The target is a SHOCT domain-containing protein from Comamonadaceae.

Target sequence: MEEEIQEILATYRSSVHDDKIFFHPHIPPKKLANAISEFGGNDGADDVLALIDNTVFGNAKDGLLLTRSALHVHNIMETPFHVLLSDVKDVQFQEGRLESLMTINGTYVFRSNVPKKSNAALFAEMLTAIVDTVKRHAPNASPAQRAKESLRELKELFDEGLLTESEYTQKRQVLVAQI

Starting minibinder sequence: MNLSDADVDALIAEYDAHVATVDPRDPEGRAKIEQAIEILRNRFRGGTDPGSQRILRYTDQLEALLDRA

Nothing here is measured experimentally; all structures and effects on binding are computational predictions.

Binding after two swaps in the binder's first helix, leucine 11 to phenylalanine and glutamate 14 to valine, is predicted to be far weaker. In the starting design, Leu11 rests against the target's Ile76 and Met77, and Glu14 hydrogen-bonds to its Asn59. The mutant cannot be placed reliably on the target. Crowding by the ring or loss of the polar partner could be responsible, but the two cannot be separated. The starting design remains the running best.

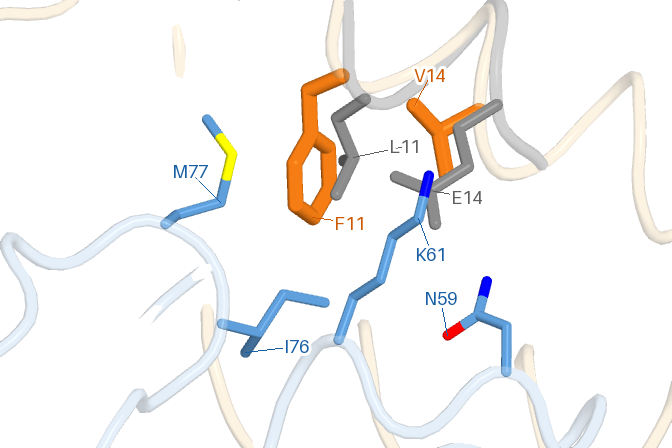
Leucine 11 to phenylalanine and glutamate 14 to valine, overlaid on the earlier pose, with old side chains gray, new ones orange, and target Asn59, Lys61, Ile76 and Met77 blue. These views use one predicted model apiece and draw its polar contacts as dashes; a bond that most other predictions lack is treated as absent in the text.

Alanine 10 to valine, in the first helix, is a probable wash. Neither side chain makes lasting contact with the target. The hydrogen bond from binder Glu14 to target Asn59 disappears at little apparent cost, and the swap is not kept.

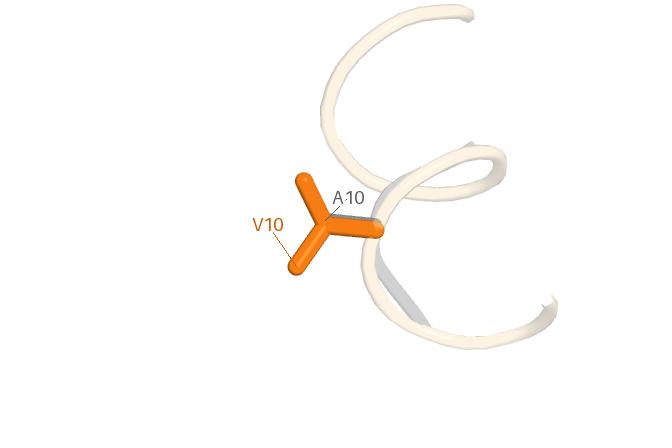
Alanine 10 to valine, with no target residue near enough to draw.

If you change alanine 36 to valine in the second helix, predicted binding goes up. Alanine meets only the target's Phe57, whereas valine reaches Val56 as well. Its two extra methyl groups probably fill space beside this hydrophobic pair and shield more surface from water. This mutant becomes the running best.

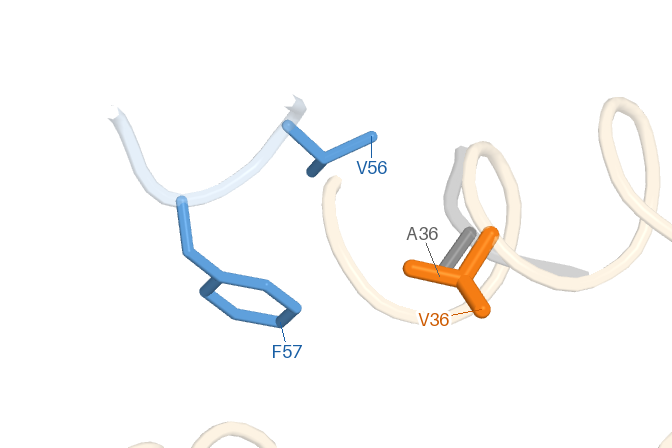
Alanine 36 to valine, beside target Val56 and Phe57.

Binding after valine 22 to alanine, in a binder loop, is predicted to be weaker. Both residues only graze the target's Phe57, so the contacts do not explain the loss. Val22 stays.

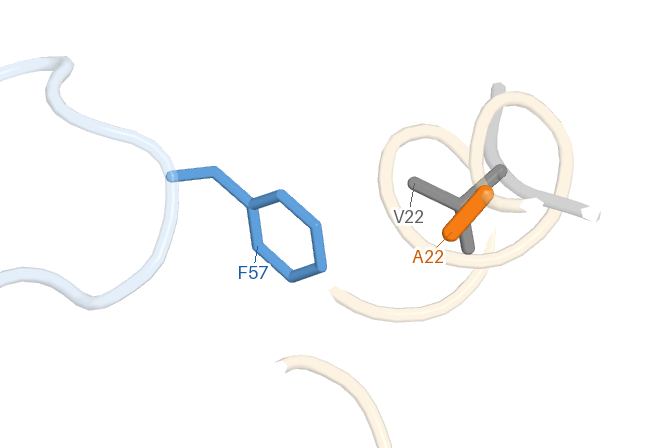
Valine 22 to alanine, beside target Phe57.

Arginine 45 to tryptophan, in the loop after the second helix, is a probable impairment. Arginine brushes the target's Leu98, while tryptophan finds no steady partner. The swap may leave a large, mostly nonpolar ring exposed where a charged group is better suited to water, and it is dropped.

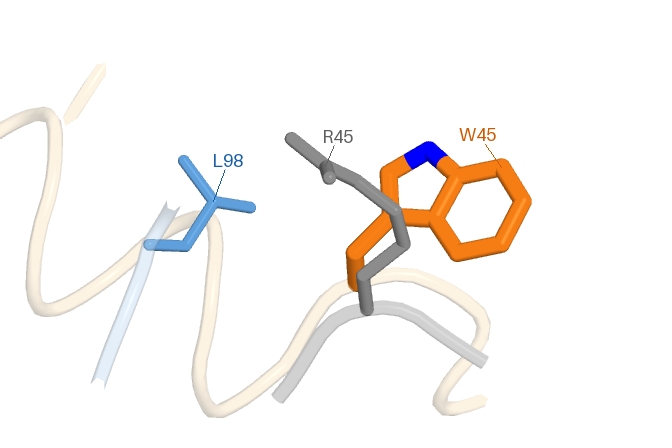
Arginine 45 to tryptophan, with target Leu98.

If you change histidine 18 to phenylalanine in the first helix, computed binding falls steeply. His18 lies against the target's Phe57 and hydrogen-bonds to its Asn59, but the mutant has no dependable bound arrangement to inspect. A somewhat larger, wholly nonpolar ring may fit badly beside the asparagine's amide. The running best is unchanged.

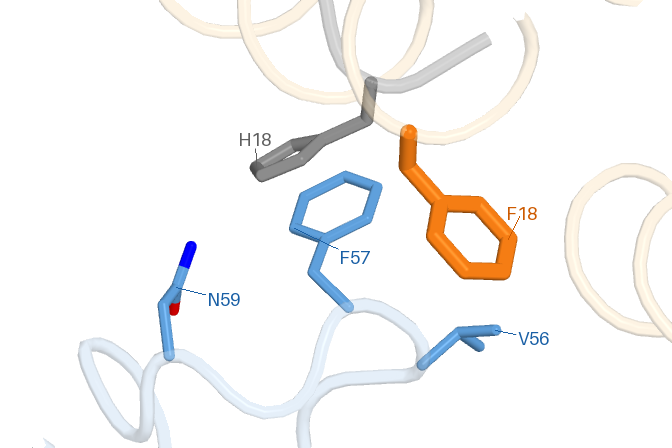
Histidine 18 to phenylalanine, with target Val56, Phe57 and Asn59.

Binding after leucine 3 to phenylalanine together with histidine 18 to arginine is expected to be weaker. In the binder's opening loop, Phe3 contacts the target's Met77 just as leucine does. Arg18 stays against the target's Phe57 and hydrogen-bonds to that residue's backbone, giving up the bond to Asn59. Either larger side chain could be the burden, and neither is kept.

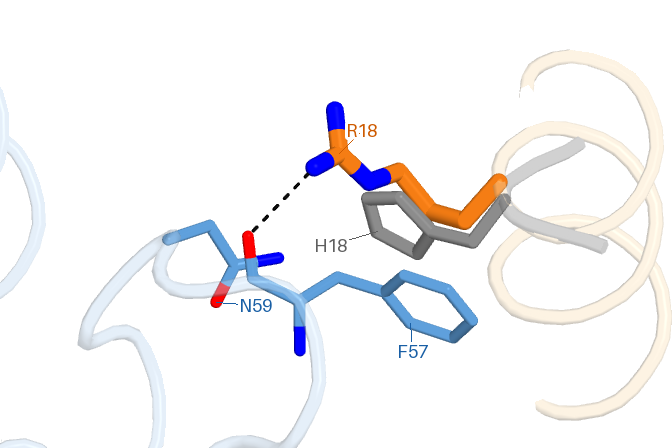
Histidine 18 to arginine, with target Phe57 and Asn59.

Lysine 32 to arginine, in the second helix, is a predicted impairment. Both side chains are positive and both lie across the target's Val56 and Phe57, so the contacts give no clear reason. Arginine's broad, flat tip may sit less comfortably than lysine's slender one. Lys32 is retained.

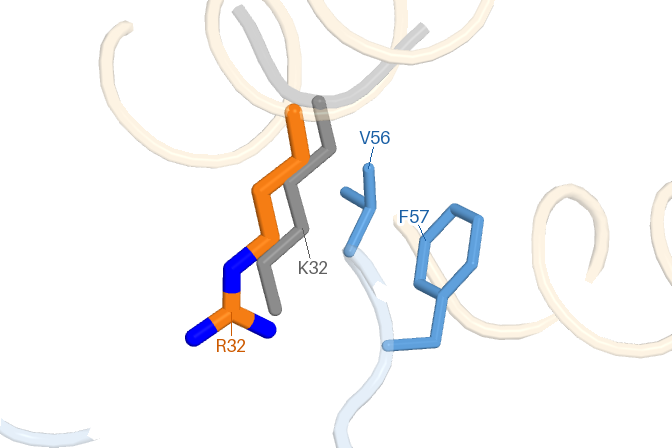
Lysine 32 to arginine, beside target Val56 and Phe57.

If you change tyrosine 15 to histidine in the first helix, modelled binding stays about level. Tyrosine spans the target's Phe57 and Ile76, while the smaller histidine only skims Ile76. That so much contact can go suggests the tyrosine contributes less than its placement implies. With nothing gained, Tyr15 remains.

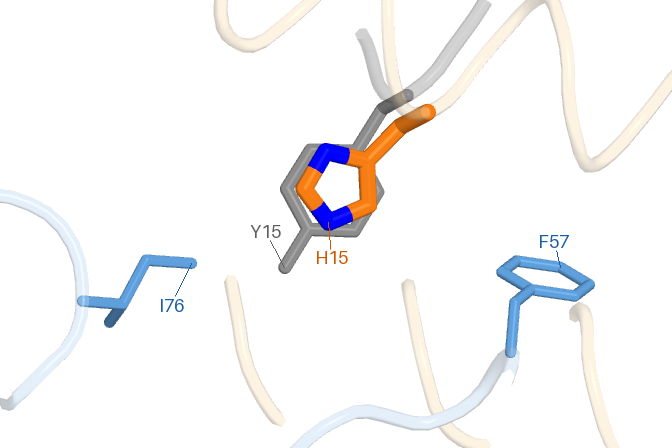
Tyrosine 15 to histidine, with target Phe57 and Ile76.

Binding after histidine 18 to glutamate combined with isoleucine 39 to tyrosine is computed to be weaker. Glu18 keeps contact with the target's Phe57 but makes no hydrogen bond to Asn59. In the second helix, Ile39 meets the target's Asn113, and tyrosine adds Val56 and Ile76. Meanwhile binder Lys32 loses touch with Val56, so the ring may gain ground at a neighbour's expense. Neither swap can be blamed alone, and both are set aside.

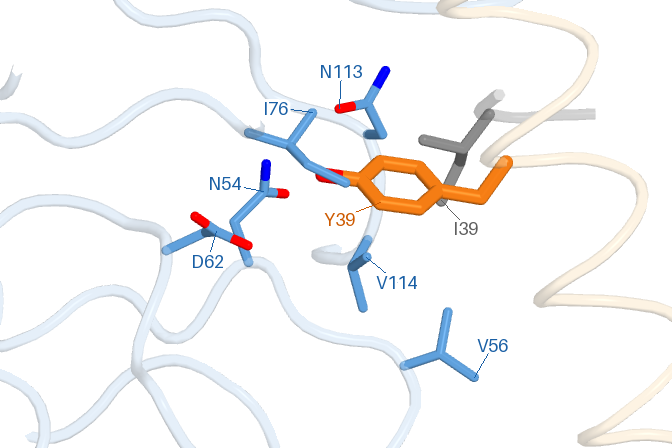
Isoleucine 39 to tyrosine, among target residues including Val56, Ile76 and Asn113.

Valine 8 to tryptophan, in the first helix, is a probable setback for binding. Valine hardly reaches the target's Met77, whereas tryptophan settles against it. The added contact does not account for the decline, though accommodating so bulky a ring may carry a cost. The running best keeps Val8.

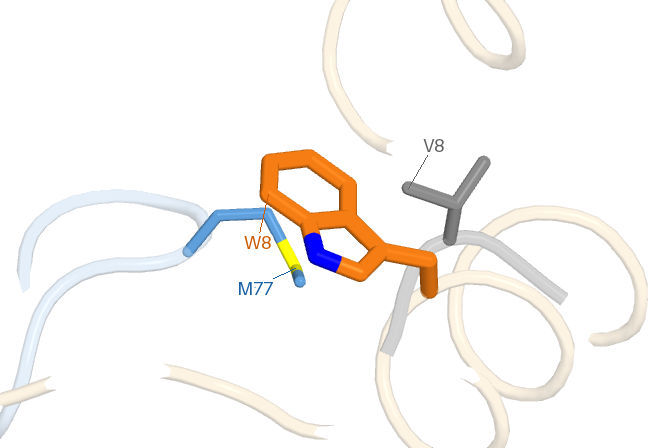
Valine 8 to tryptophan, beside target Met77.

If you change lysine 32 to isoleucine, predicted binding goes down. Isoleucine holds the target's Phe57 but loses Val56, and binder His18 loses its hydrogen bond to target Asn59. Taken with the arginine mutant, this suggests that the position suits a long, narrow, flexible chain that can lie over both hydrophobic residues. Lysine again stays.

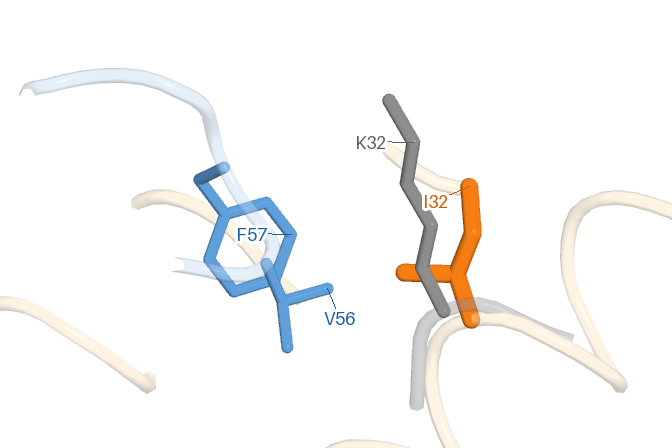
Lysine 32 to isoleucine, beside target Val56 and Phe57.

Binding after histidine 18 to aspartate is predicted to be far stronger. Asp18 still lies against the target's Phe57, yet the hydrogen bonds to target Asn59 from both binder positions 18 and 14 are gone, so the contacts alone do not explain the gain. One inference is that this spot favors a short polar side chain, with negative charge perhaps welcome near the target's Lys61. That would fit the poorer results with phenylalanine, arginine and the longer glutamate, although the last two come with a second swap. This mutant, carrying Val36 and Asp18, becomes the running best.

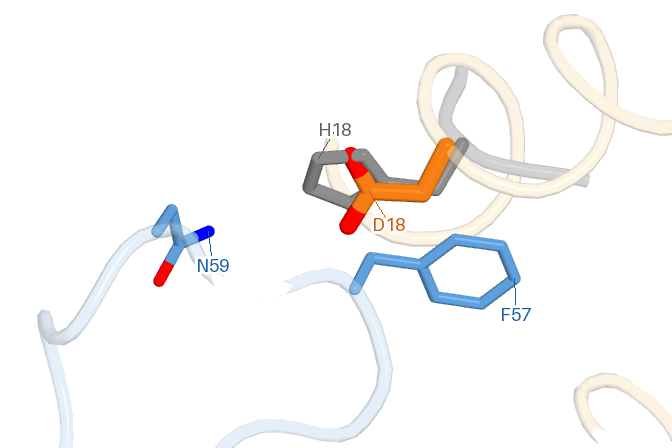
Histidine 18 to aspartate, with target Phe57 and Asn59.

Glutamine 35 to methionine, in the second helix, is a predicted wash. Both side chains rest on the target's Val56, suggesting that their similar length matters more here than the polarity of the tip. Gln35 is kept.

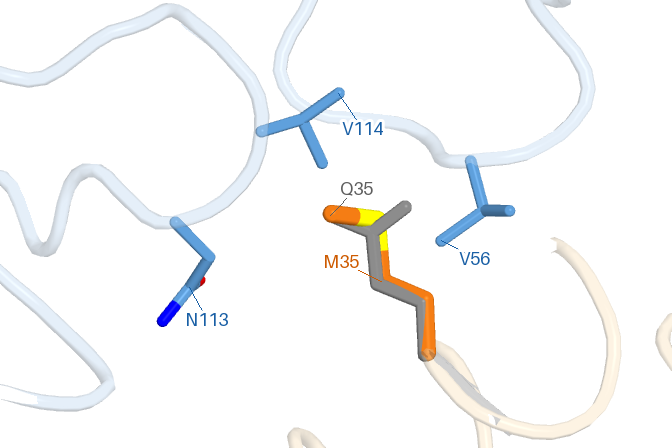
Glutamine 35 to methionine, with target Val56, Asn113 and Val114.

If you change aspartate 67 to alanine in the third helix, binding is expected to stay roughly where it is. Neither residue engages the target steadily, which probably explains why removing the charge matters little. The swap is not carried forward.

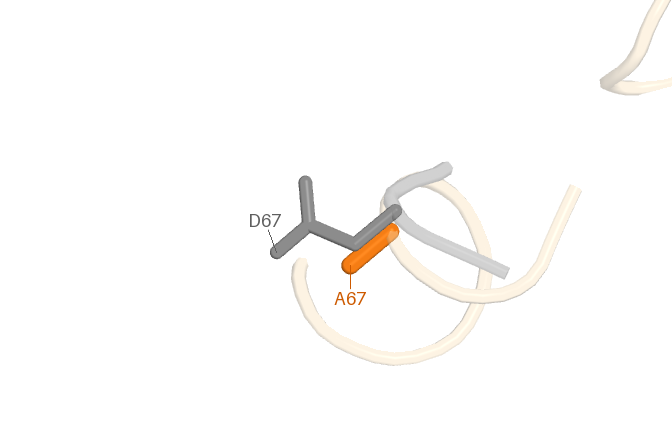
Aspartate 67 to alanine, with no target residue near enough to draw.

Binding after leucine 40 to phenylalanine together with threonine 59 to serine is predicted to be stronger. In the second helix, Leu40 only grazes the target's Ile76, while phenylalanine sits against it. Binder position 59, in the third helix, has no lasting target contact before or after. Elsewhere, binder Arg43 regains close contact with target Glu78, and binder Ile55 reaches target Met77. Fuller coverage of the hydrophobic Ile76 and Met77 pair is a plausible cause, but the smaller serine might also let the helices settle differently, so the credit belongs to the two swaps jointly. Both are kept.

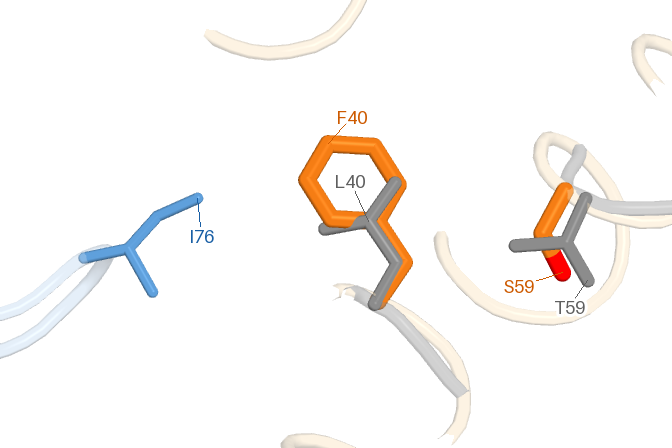
Leucine 40 to phenylalanine and threonine 59 to serine, with target Ile76.

This mutant is the best design overall. It differs from the start by Asp18, Val36, Phe40 and Ser59, and is predicted to bind far better, with a confidently modelled interface.

Final sequence: MNLSDADVDALIAEYDADVATVDPRDPEGRAKIEQVIEIFRNRFRGGTDPGSQRILRYSDQLEALLDRA

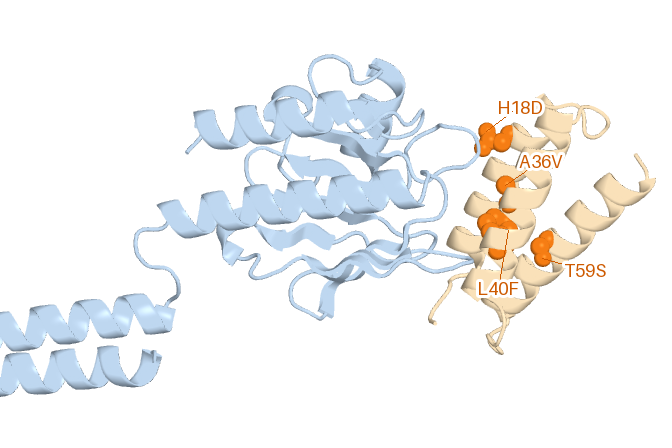
The whole final complex, with the target pale blue, the binder pale orange, and side chains that differ from the start as orange spheres.

The predictions favor a binder that covers two hydrophobic loop patches on the target with closely fitted side chains. At the first, Val56 and Phe57, they prefer valine to alanine at binder position 36 and a slender lysine at 32, each touching both residues. The short, acidic Asp18 beside Phe57 gives the largest predicted gain. Binder Val19 and Val22 also border Phe57, and position 35 accepts glutamine or methionine against Val56. The second patch, Ile76 and Met77, is covered mainly by the binder's nonpolar Leu3, Leu11, Phe40, Phe44 and Ile55, with Phe40 supported only in company with Ser59. Binder Tyr15 also meets Ile76, though histidine is tolerated there.

Polar contacts surround these patches in the final model. Binder Glu14 once more hydrogen-bonds to target Asn59 and forms a salt bridge with Lys61, while binder Arg43 pairs with target Glu78 despite the like charge of nearby Arg111. Binder Asn42 hydrogen-bonds to target Glu99 and joins binder Glu38 against target Leu98, and binder Ile39 rests on target Asn113. None of these positions is changed alone, so their individual worth is uncertain.

The predictions argue against phenylalanine at binder position 18, arginine or isoleucine at 32, alanine at 22, and tryptophan at 8 or 45. They also disfavor Phe11 with Val14, Phe3 with Arg18, and Glu18 with Tyr39, while lone swaps off the interface, at 10 and 67, offer little. On this target they favor a side chain sized to its place over one that merely adds bulk or touches more residues.